The target is the regulatory protein RecX from Candidatus Roizmanbacteria.

Target sequence: MAKFTFYDYIRSRLDRFLLRRPRSEFEIRHYLRGKLIRKNIVDKDKQEAIIADLVKEVQDLGSIDDEKFAQWWVDERTYFKPRGKKALQFELYRKGIPKDIIDETITAANIDEKALILQLIAKKHFTDFNQKVIQFLLRKGFSYQNIKKAIEEWEKKR

Starting minibinder: MSEDELLDLGAKELSQFFKENGQEDEELPKSFAKEWYEDGKPLESGEAFLQAMKEIVKEYASDDDDFDDDDDDDFDDD

Backbone model:
């Protein structure tokens, strides 16, 4: 009786978590562990047993795919929140994506940093490329080499 | 302060951030710090580099989103 209610509750929460956007396996395991701790299940062996069962169920449904997550993340961030390759790598690592998948995903995305920098320059109405503007672009993860190329192209169009 | 000391301090900032996220890899923080340092080196002092590491951690720490925490209190054994 209680087993079905508690397990069904956690599974329902997991299903909603998965419906909002793609999730990495690390995010799923981290989410589940947090839910178990909140429900006062702190024994690590018990936690892992419950998490393993839930993860297996959603894996069998095809709901876990770190390669697809990484591809989605890069596409989403590049379109809505332009940032450079260094920032994308940092974010994907934070999401628990293995380095080889990160490297393959970034390479396959063919990110045009110069084009993204020019979009940011236009959006922010930058007209003077002092050290603060270049530092802003560096902190967005763009390479200094691509920042220089973008500024050169922008100056040709003035 | 030497270049090696700056990289060590920058890597420590990133490593502490990843450890708080449950990630214990020591080599990737060093690699990330080095990439950011080399790109900023033509323009930034060592002090500016260390400040940038702290700001990058802050910016990407706020990327936690859309947790559905309100429903946790509604668990009911009907």
């Amino acid at each position: 009786m209680a087993k079905f209610t508690f397990y069904d509750y956690i599974r329902s929460r997991l299903d909603r978590f998965l419906l909002r956007r793609p999730r990495s396996e690390f995010e799923i395991r981290h989410y589940l562990r947090g839910k178990l701790i909140r429900k006062n299940i702190v024994d690590k062996d018990k936690q892992e047993a419950i998490i393993a069962d839930l993860v297996k169920e959603v894996q069998d449904l095809g709901s876990i795919d770190d390669e697809k997550f990484a591809q989605w993340w890069v596409d989403e961030r590049t379109y809505f929140k332009p940032r450079g390759k260094k920032a994308l790598q940092f974010e994907l690592y934070r999401k628990g994506i293995p380095k080889d998948i990160i490297d393959e995903t970034i390479t396959a995305a063919n990110i045009d940093e110069k084009a993204l920098i020019l979009q940011l320059i236009a959006k922010k109405h930058f007209t003077d490329f002092n050290q603060k503007v270049i530092q802003f672009l560096l902190r967005k993860g763009f390479s200094y080499q691509n920042i220089k190329k973008a500024i050169e192209e922008w100056e040709k169009k003035r | 302060m030497s270049e090696d000391e700056l990289l060590d301090l920058g890597a420590k900032e990133l490593s502490q951030f990843f450890k708080e996220n449950g990630q214990e890899d020591e080599e990737l923080p060093k690699s990330f710090a080095k990439e950011w340092y080399e790109d900023g080196k033509p323009l930034e002092s060592g002090e500016a580099f260390l400040q940038a590491m702290k700001e990058i951690v802050k910016e990407y720490a706020s990327d936690d989103d859309d947790f559905d925490d309100d429903d946790d209190d509604d668990f009911d054994d009907d």

All structures here are computed, and every verdict on binding comes from a prediction rather than a measurement.

## Trial 1: Q23 and D63

The binder takes Q23→M and D63→S, and comes out behind the starting design in the prediction. Its loop residue Q23 hydrogen-bonds to the backbone of target Y93, which methionine cannot do, although it lies against target F26, Y93, R94 and G96. S63 removes a negative charge near target E91, so the lost hydrogen bond seems the likelier cost.

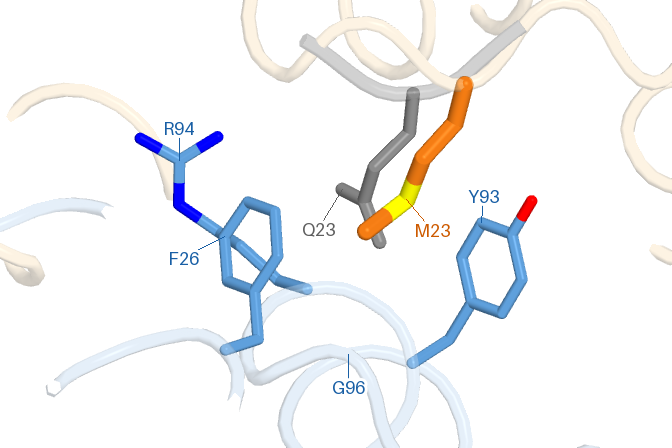
Q23→M beside target F26, Y93, R94 and G96, with the old side chain gray, the new one orange and target residues blue. Here and below, any dashes link polar atoms that lie close in one sampled model; the text goes by what most predictions agree on, which may be fewer bonds.

## Trial 2: D76

D76→L leaves computed binding about level. Neither side chain keeps a hold on the target from this spot in the binder's acidic tail, so the start remains the running best.

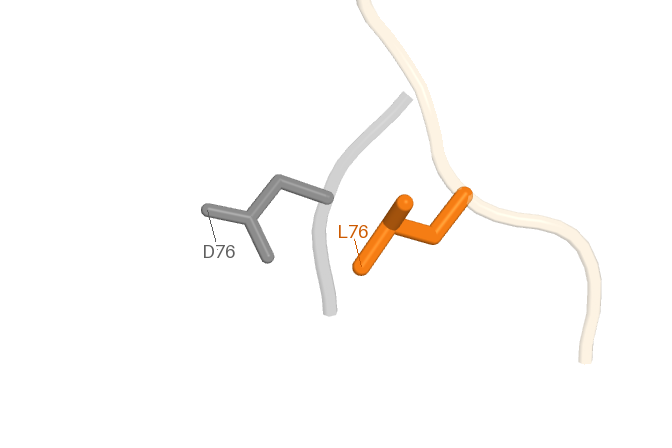
D76→L, with the old binder overlaid on the new pose and no target residue close enough to draw.

## Trial 3: N21 and D71

With N21→P and D71→E, the design ranks lower. Binder N21, in helix 1, rests against target F26 and hydrogen-bonds to the backbone of target R94. Proline does neither and tends to disrupt helices. In the tail, E71 loses the aspartate's salt bridge to target R13, so either change could be responsible.

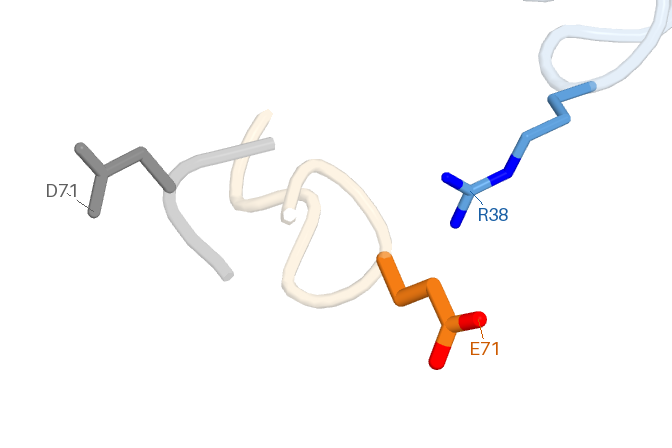
D71→E near target R38, with the old binder overlaid on the new pose.

## Trial 4: F32 and D63

F32→H with D63→L is computed to be strongly unfavorable. In binder helix 2, F32 sits against target Q89, F90 and Y93. Histidine loses Y93 and probably suits this aromatic patch less because it is more polar. Binder L63 puts a nonpolar group against the target's charged E91, which may add to the cost.

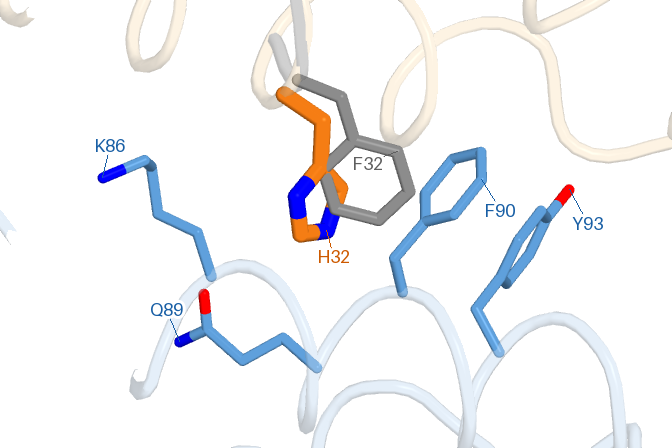
F32→H among target K86, Q89, F90 and Y93.

## Trial 5: E35 and D77

E35→M and D77→L together come out ahead in the prediction. Binder E35, in helix 2, only grazes target K86 and Q89, while methionine settles against K86, plausibly along the lysine's hydrocarbon stem. Tail position 77 has no lasting contact before or after. That points toward M35, but neither change is tested alone, and both enter the running best.

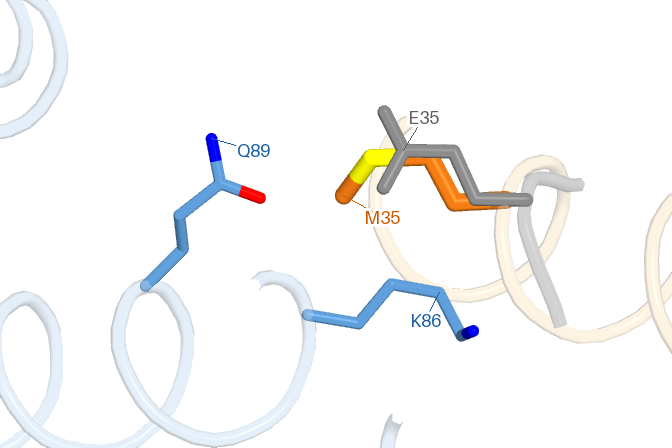
E35→M beside target K86 and Q89.

## Trial 6: L14 and Q23

After L14→I and Q23→R, computed binding goes down. Binder I14 still meets target F90, and binder R23 keeps the hydrogen bond to the backbone of target Y93. However, R23 loses contact with target R94, and binder N21 loses its hydrogen bond there. A positive charge may be unwelcome so near another arginine, though the isoleucine could also matter.

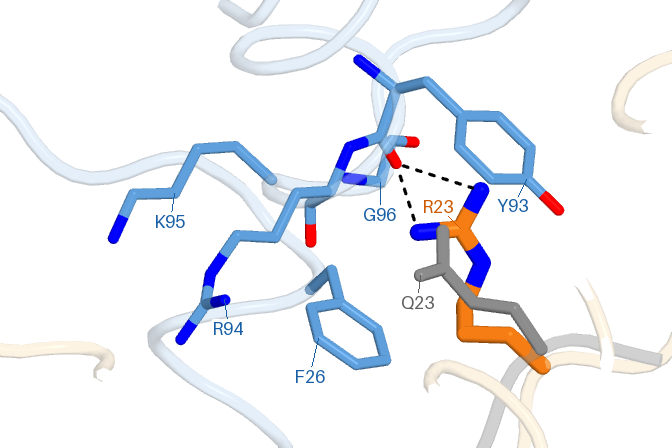
Q23→R with target F26, Y93, R94, K95 and G96.

## Trial 7: W36 and D76

The pair W36→F and D76→L ranks lower than the running best. From binder helix 2, W36 reaches target K86, L138, R139 and G141, and in this model the smaller ring keeps only K86. Binder L76 again holds nothing. Lost packing is a possible explanation, but the pair does not isolate it.

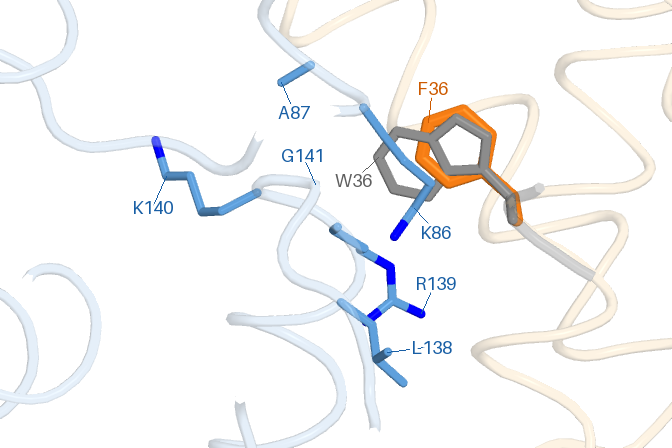
W36→F amid target K86, A87, L138, R139, K140 and G141.

## Trial 8: N21 and L28

N21→Q plus L28→G falls behind in the prediction. The longer Q21 merely brushes target F26, H30 and R94, giving up the asparagine's hydrogen bond. Binder L28 lies against target Y93 and K99, whereas glycine offers only a backbone hydrogen bond to Y93 and may loosen helix 2.

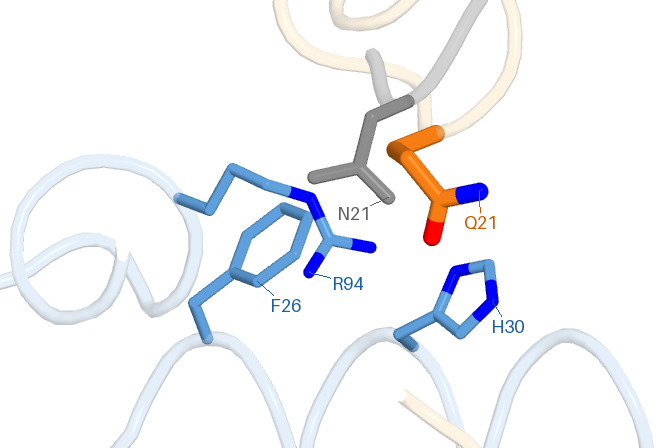
N21→Q near target F26, H30 and R94.

## Trial 9: F32 and P42

Combining F32→W with P42→F is computed to be unfavorable. Both keep their partners: target Q89, F90 and Y93 for W32, and target Y144 for the loop's F42. Nearby, binder L43 leaves target I134, and binder I56 shifts from target F90 to R139. The extra bulk may displace neighbors without finding new surface.

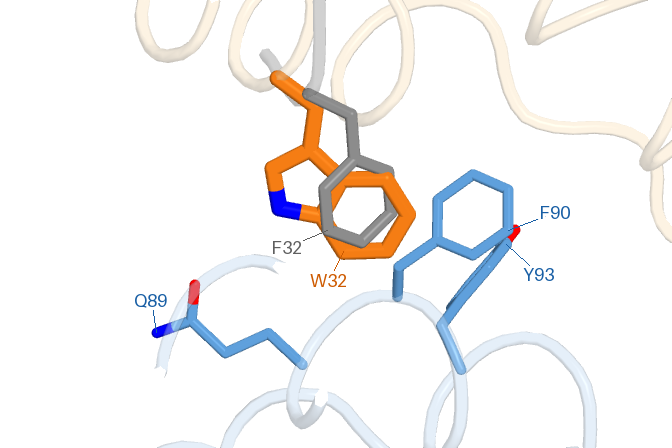
F32→W against target Q89, F90 and Y93.

## Trial 10: E59 and D73

E59→A and D73→V make little difference to predicted binding and are not kept. Binder helix 3 loses the salt bridge from E59 to target K140, and the tail loses a backbone hydrogen bond to target K39. These links may be dispensable, or offset by a new salt bridge from binder D71 to target K35.

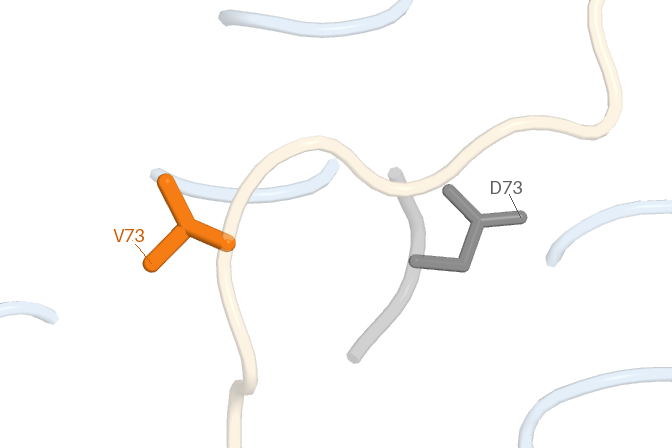
D73→V, with the old binder overlaid on the new pose and no target residue within drawing range.

## Trial 11: F32 and E44

With F32→I and E44→Y, the design ranks about the same, so the running best stands. Binder I32 retains target F90 and Y93 but not Q89. In the loop, Y44 lies against target Q135 and L138, which the glutamate hardly reaches. A nonpolar side chain may be enough at 32, unless the tyrosine is masking a loss.

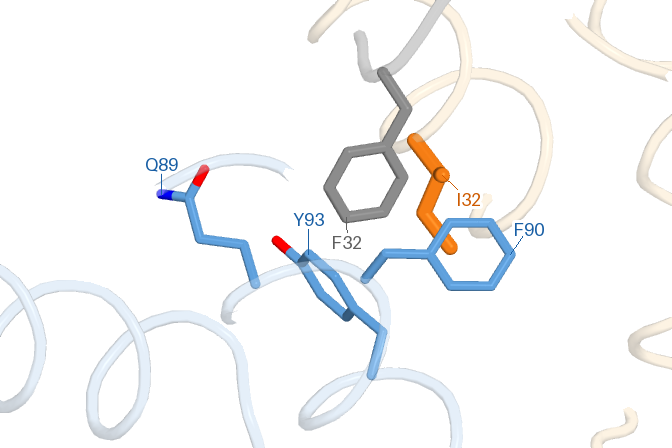
F32→I beside target Q89, F90 and Y93.

## Trial 12: A52

A52→N sends computed binding down sharply. A52, in binder helix 3, has no persistent target contact, and the variant cannot be placed on the target with confidence, so contacts do not explain the result. A larger, polar side chain may disturb the binder's own fold.

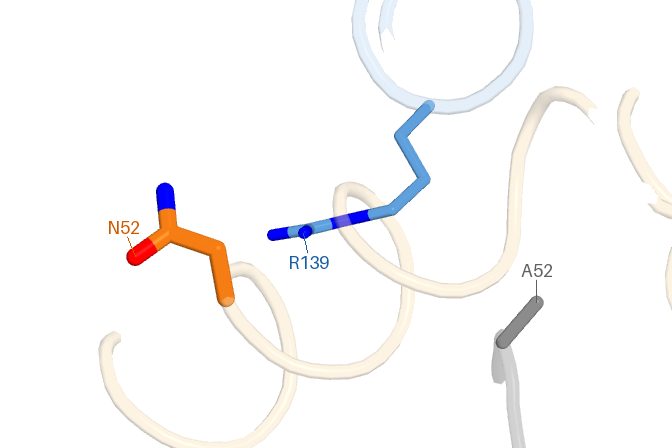
A52→N near target R139, with the variant overlaid on the earlier design's pose.

## Trial 13: F18 and D63

F18→M with D63→S comes out behind in the prediction. In binder helix 1, M18 reaches the same target residues as the phenylalanine: F90, Y93 and R94. Binder position 63 gives up only a faint touch on target R77. These contacts explain little, though a flat ring may fit the aromatic patch better than a flexible chain.

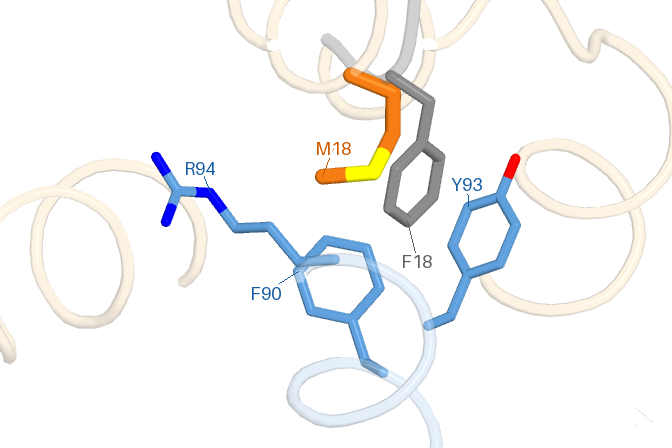
F18→M against target F90, Y93 and R94.

## Trial 14: W36

W36→F on its own ranks higher and becomes the running best. The phenylalanine gives up target K86 and G141, keeps L138 and R139, and adds Q135. Elsewhere, binder F17 and E24 gain backbone hydrogen bonds to target R94 and Y93, and binder D25 forms a salt bridge with target K99.

The smaller ring seems to let the binder reseat, so its size alone cannot explain trial 7. That design differs only by D76→L, which was neutral in trial 2, suggesting that the effects depend on context.

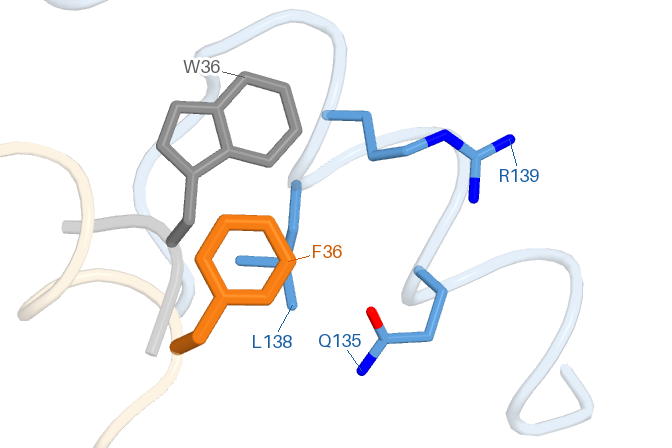
W36→F with target Q135, L138 and R139, the old binder overlaid on the new pose.

## Trial 15: D39 and G40

D39→N and G40→S are computed to be highly unfavorable. Neither of these binder loop residues has a stable target contact in the running best, and the variant yields no reliable pose. The loop's shape or charge may matter, but contacts cannot say.

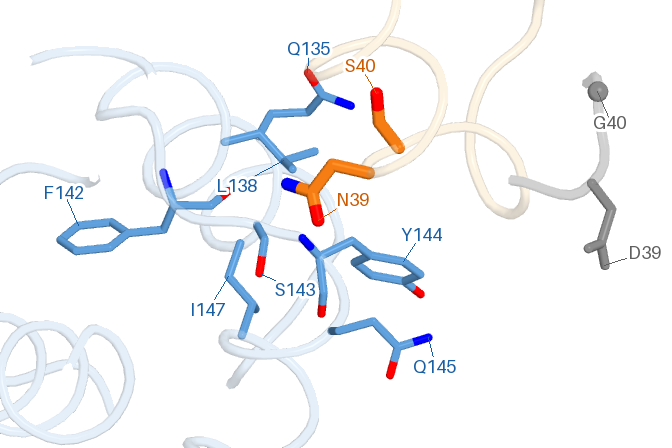
D39→N and G40→S near target Q135, L138 and F142 to Q145, with the variant overlaid on the earlier design's pose.

## Trial 16: D39

D39→N alone also ranks far lower, so the serine is not needed for a large drop. Binder N39 actually gains contacts, touching target K86 and hydrogen-bonding to the backbone of target F142 and Y144. Meanwhile, binder F17 and E24 lose the hydrogen bonds gained in trial 14. The neutral loop may draw the binder into a poorer position.

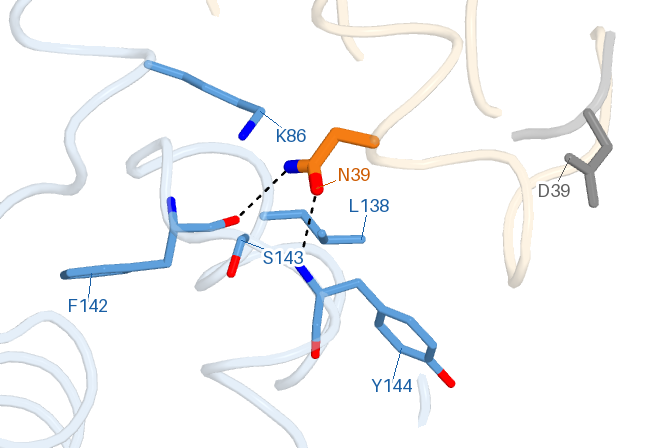
D39→N with target K86, L138, F142, S143 and Y144, the old binder overlaid on the new pose.

## Trial 17: F18 and F36

Under F18→M and F36→M, computed binding goes down steeply. Binder M18 keeps only target Y93, losing F90 and R94, while binder M36 trades target Q135, L138 and R139 for K86. The backbone hydrogen bonds from binder F17 and E24 disappear too. Both rings probably help seat the binder, though their shares cannot be separated.

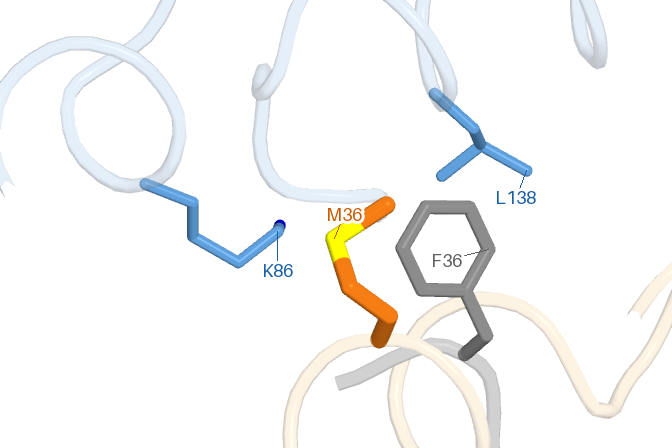
F36→M near target K86 and L138, with the old binder overlaid on the new pose.

## What RecX wants from a binder

The best design overall comes from trial 14 and carries E35→M, W36→F and D77→L. It ranks far higher than the start, with a confidently predicted interface.

Final sequence: MSEDELLDLGAKELSQFFKENGQEDEELPKSFAKMFYEDGKPLESGEAFLQAMKEIVKEYASDDDDFDDDDDDDFDLD

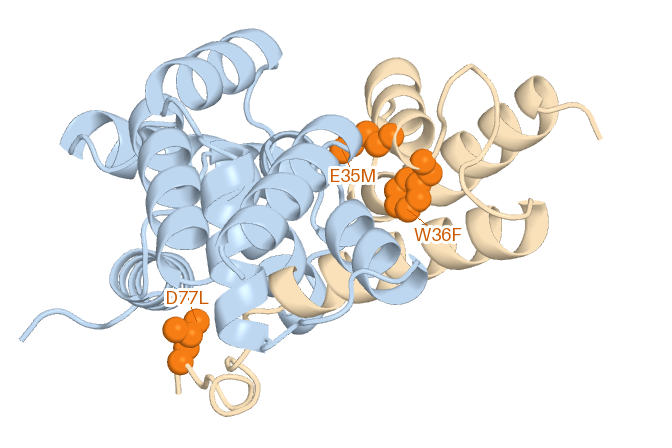
The final complex, with the target pale blue, the binder pale orange and side chains that differ from the start as orange spheres.

The predictions favor nonpolar cover for the patch around target F90, Y93 and R94, supplied by binder L14, F17, F18, L28, F32 and Y60. They also favor methionine at binder position 35, against target K86, and phenylalanine at 36, against target Q135, L138 and R139. At the rim, the original amides at binder 21 and 23 fare best, though their replacements were only tested in pairs.

Acidic side chains complement the target's many positive charges. In the final model, binder D25 pairs with target K99, and binder E55 and E59 with target R139. The tail's aspartates meet target R13, R20, R21, R23 and R38, while binder F75 and L77 rest on target F6. Not every salt bridge appears essential.

The clearest things to avoid, in these predictions, are asparagine in place of binder A52 or D39, neither of which holds the target in the final model. Designs with methionine replacing the rings at 18 and 36, histidine or tryptophan at 32, or glycine at 28 also rank lower, although each carried a second change.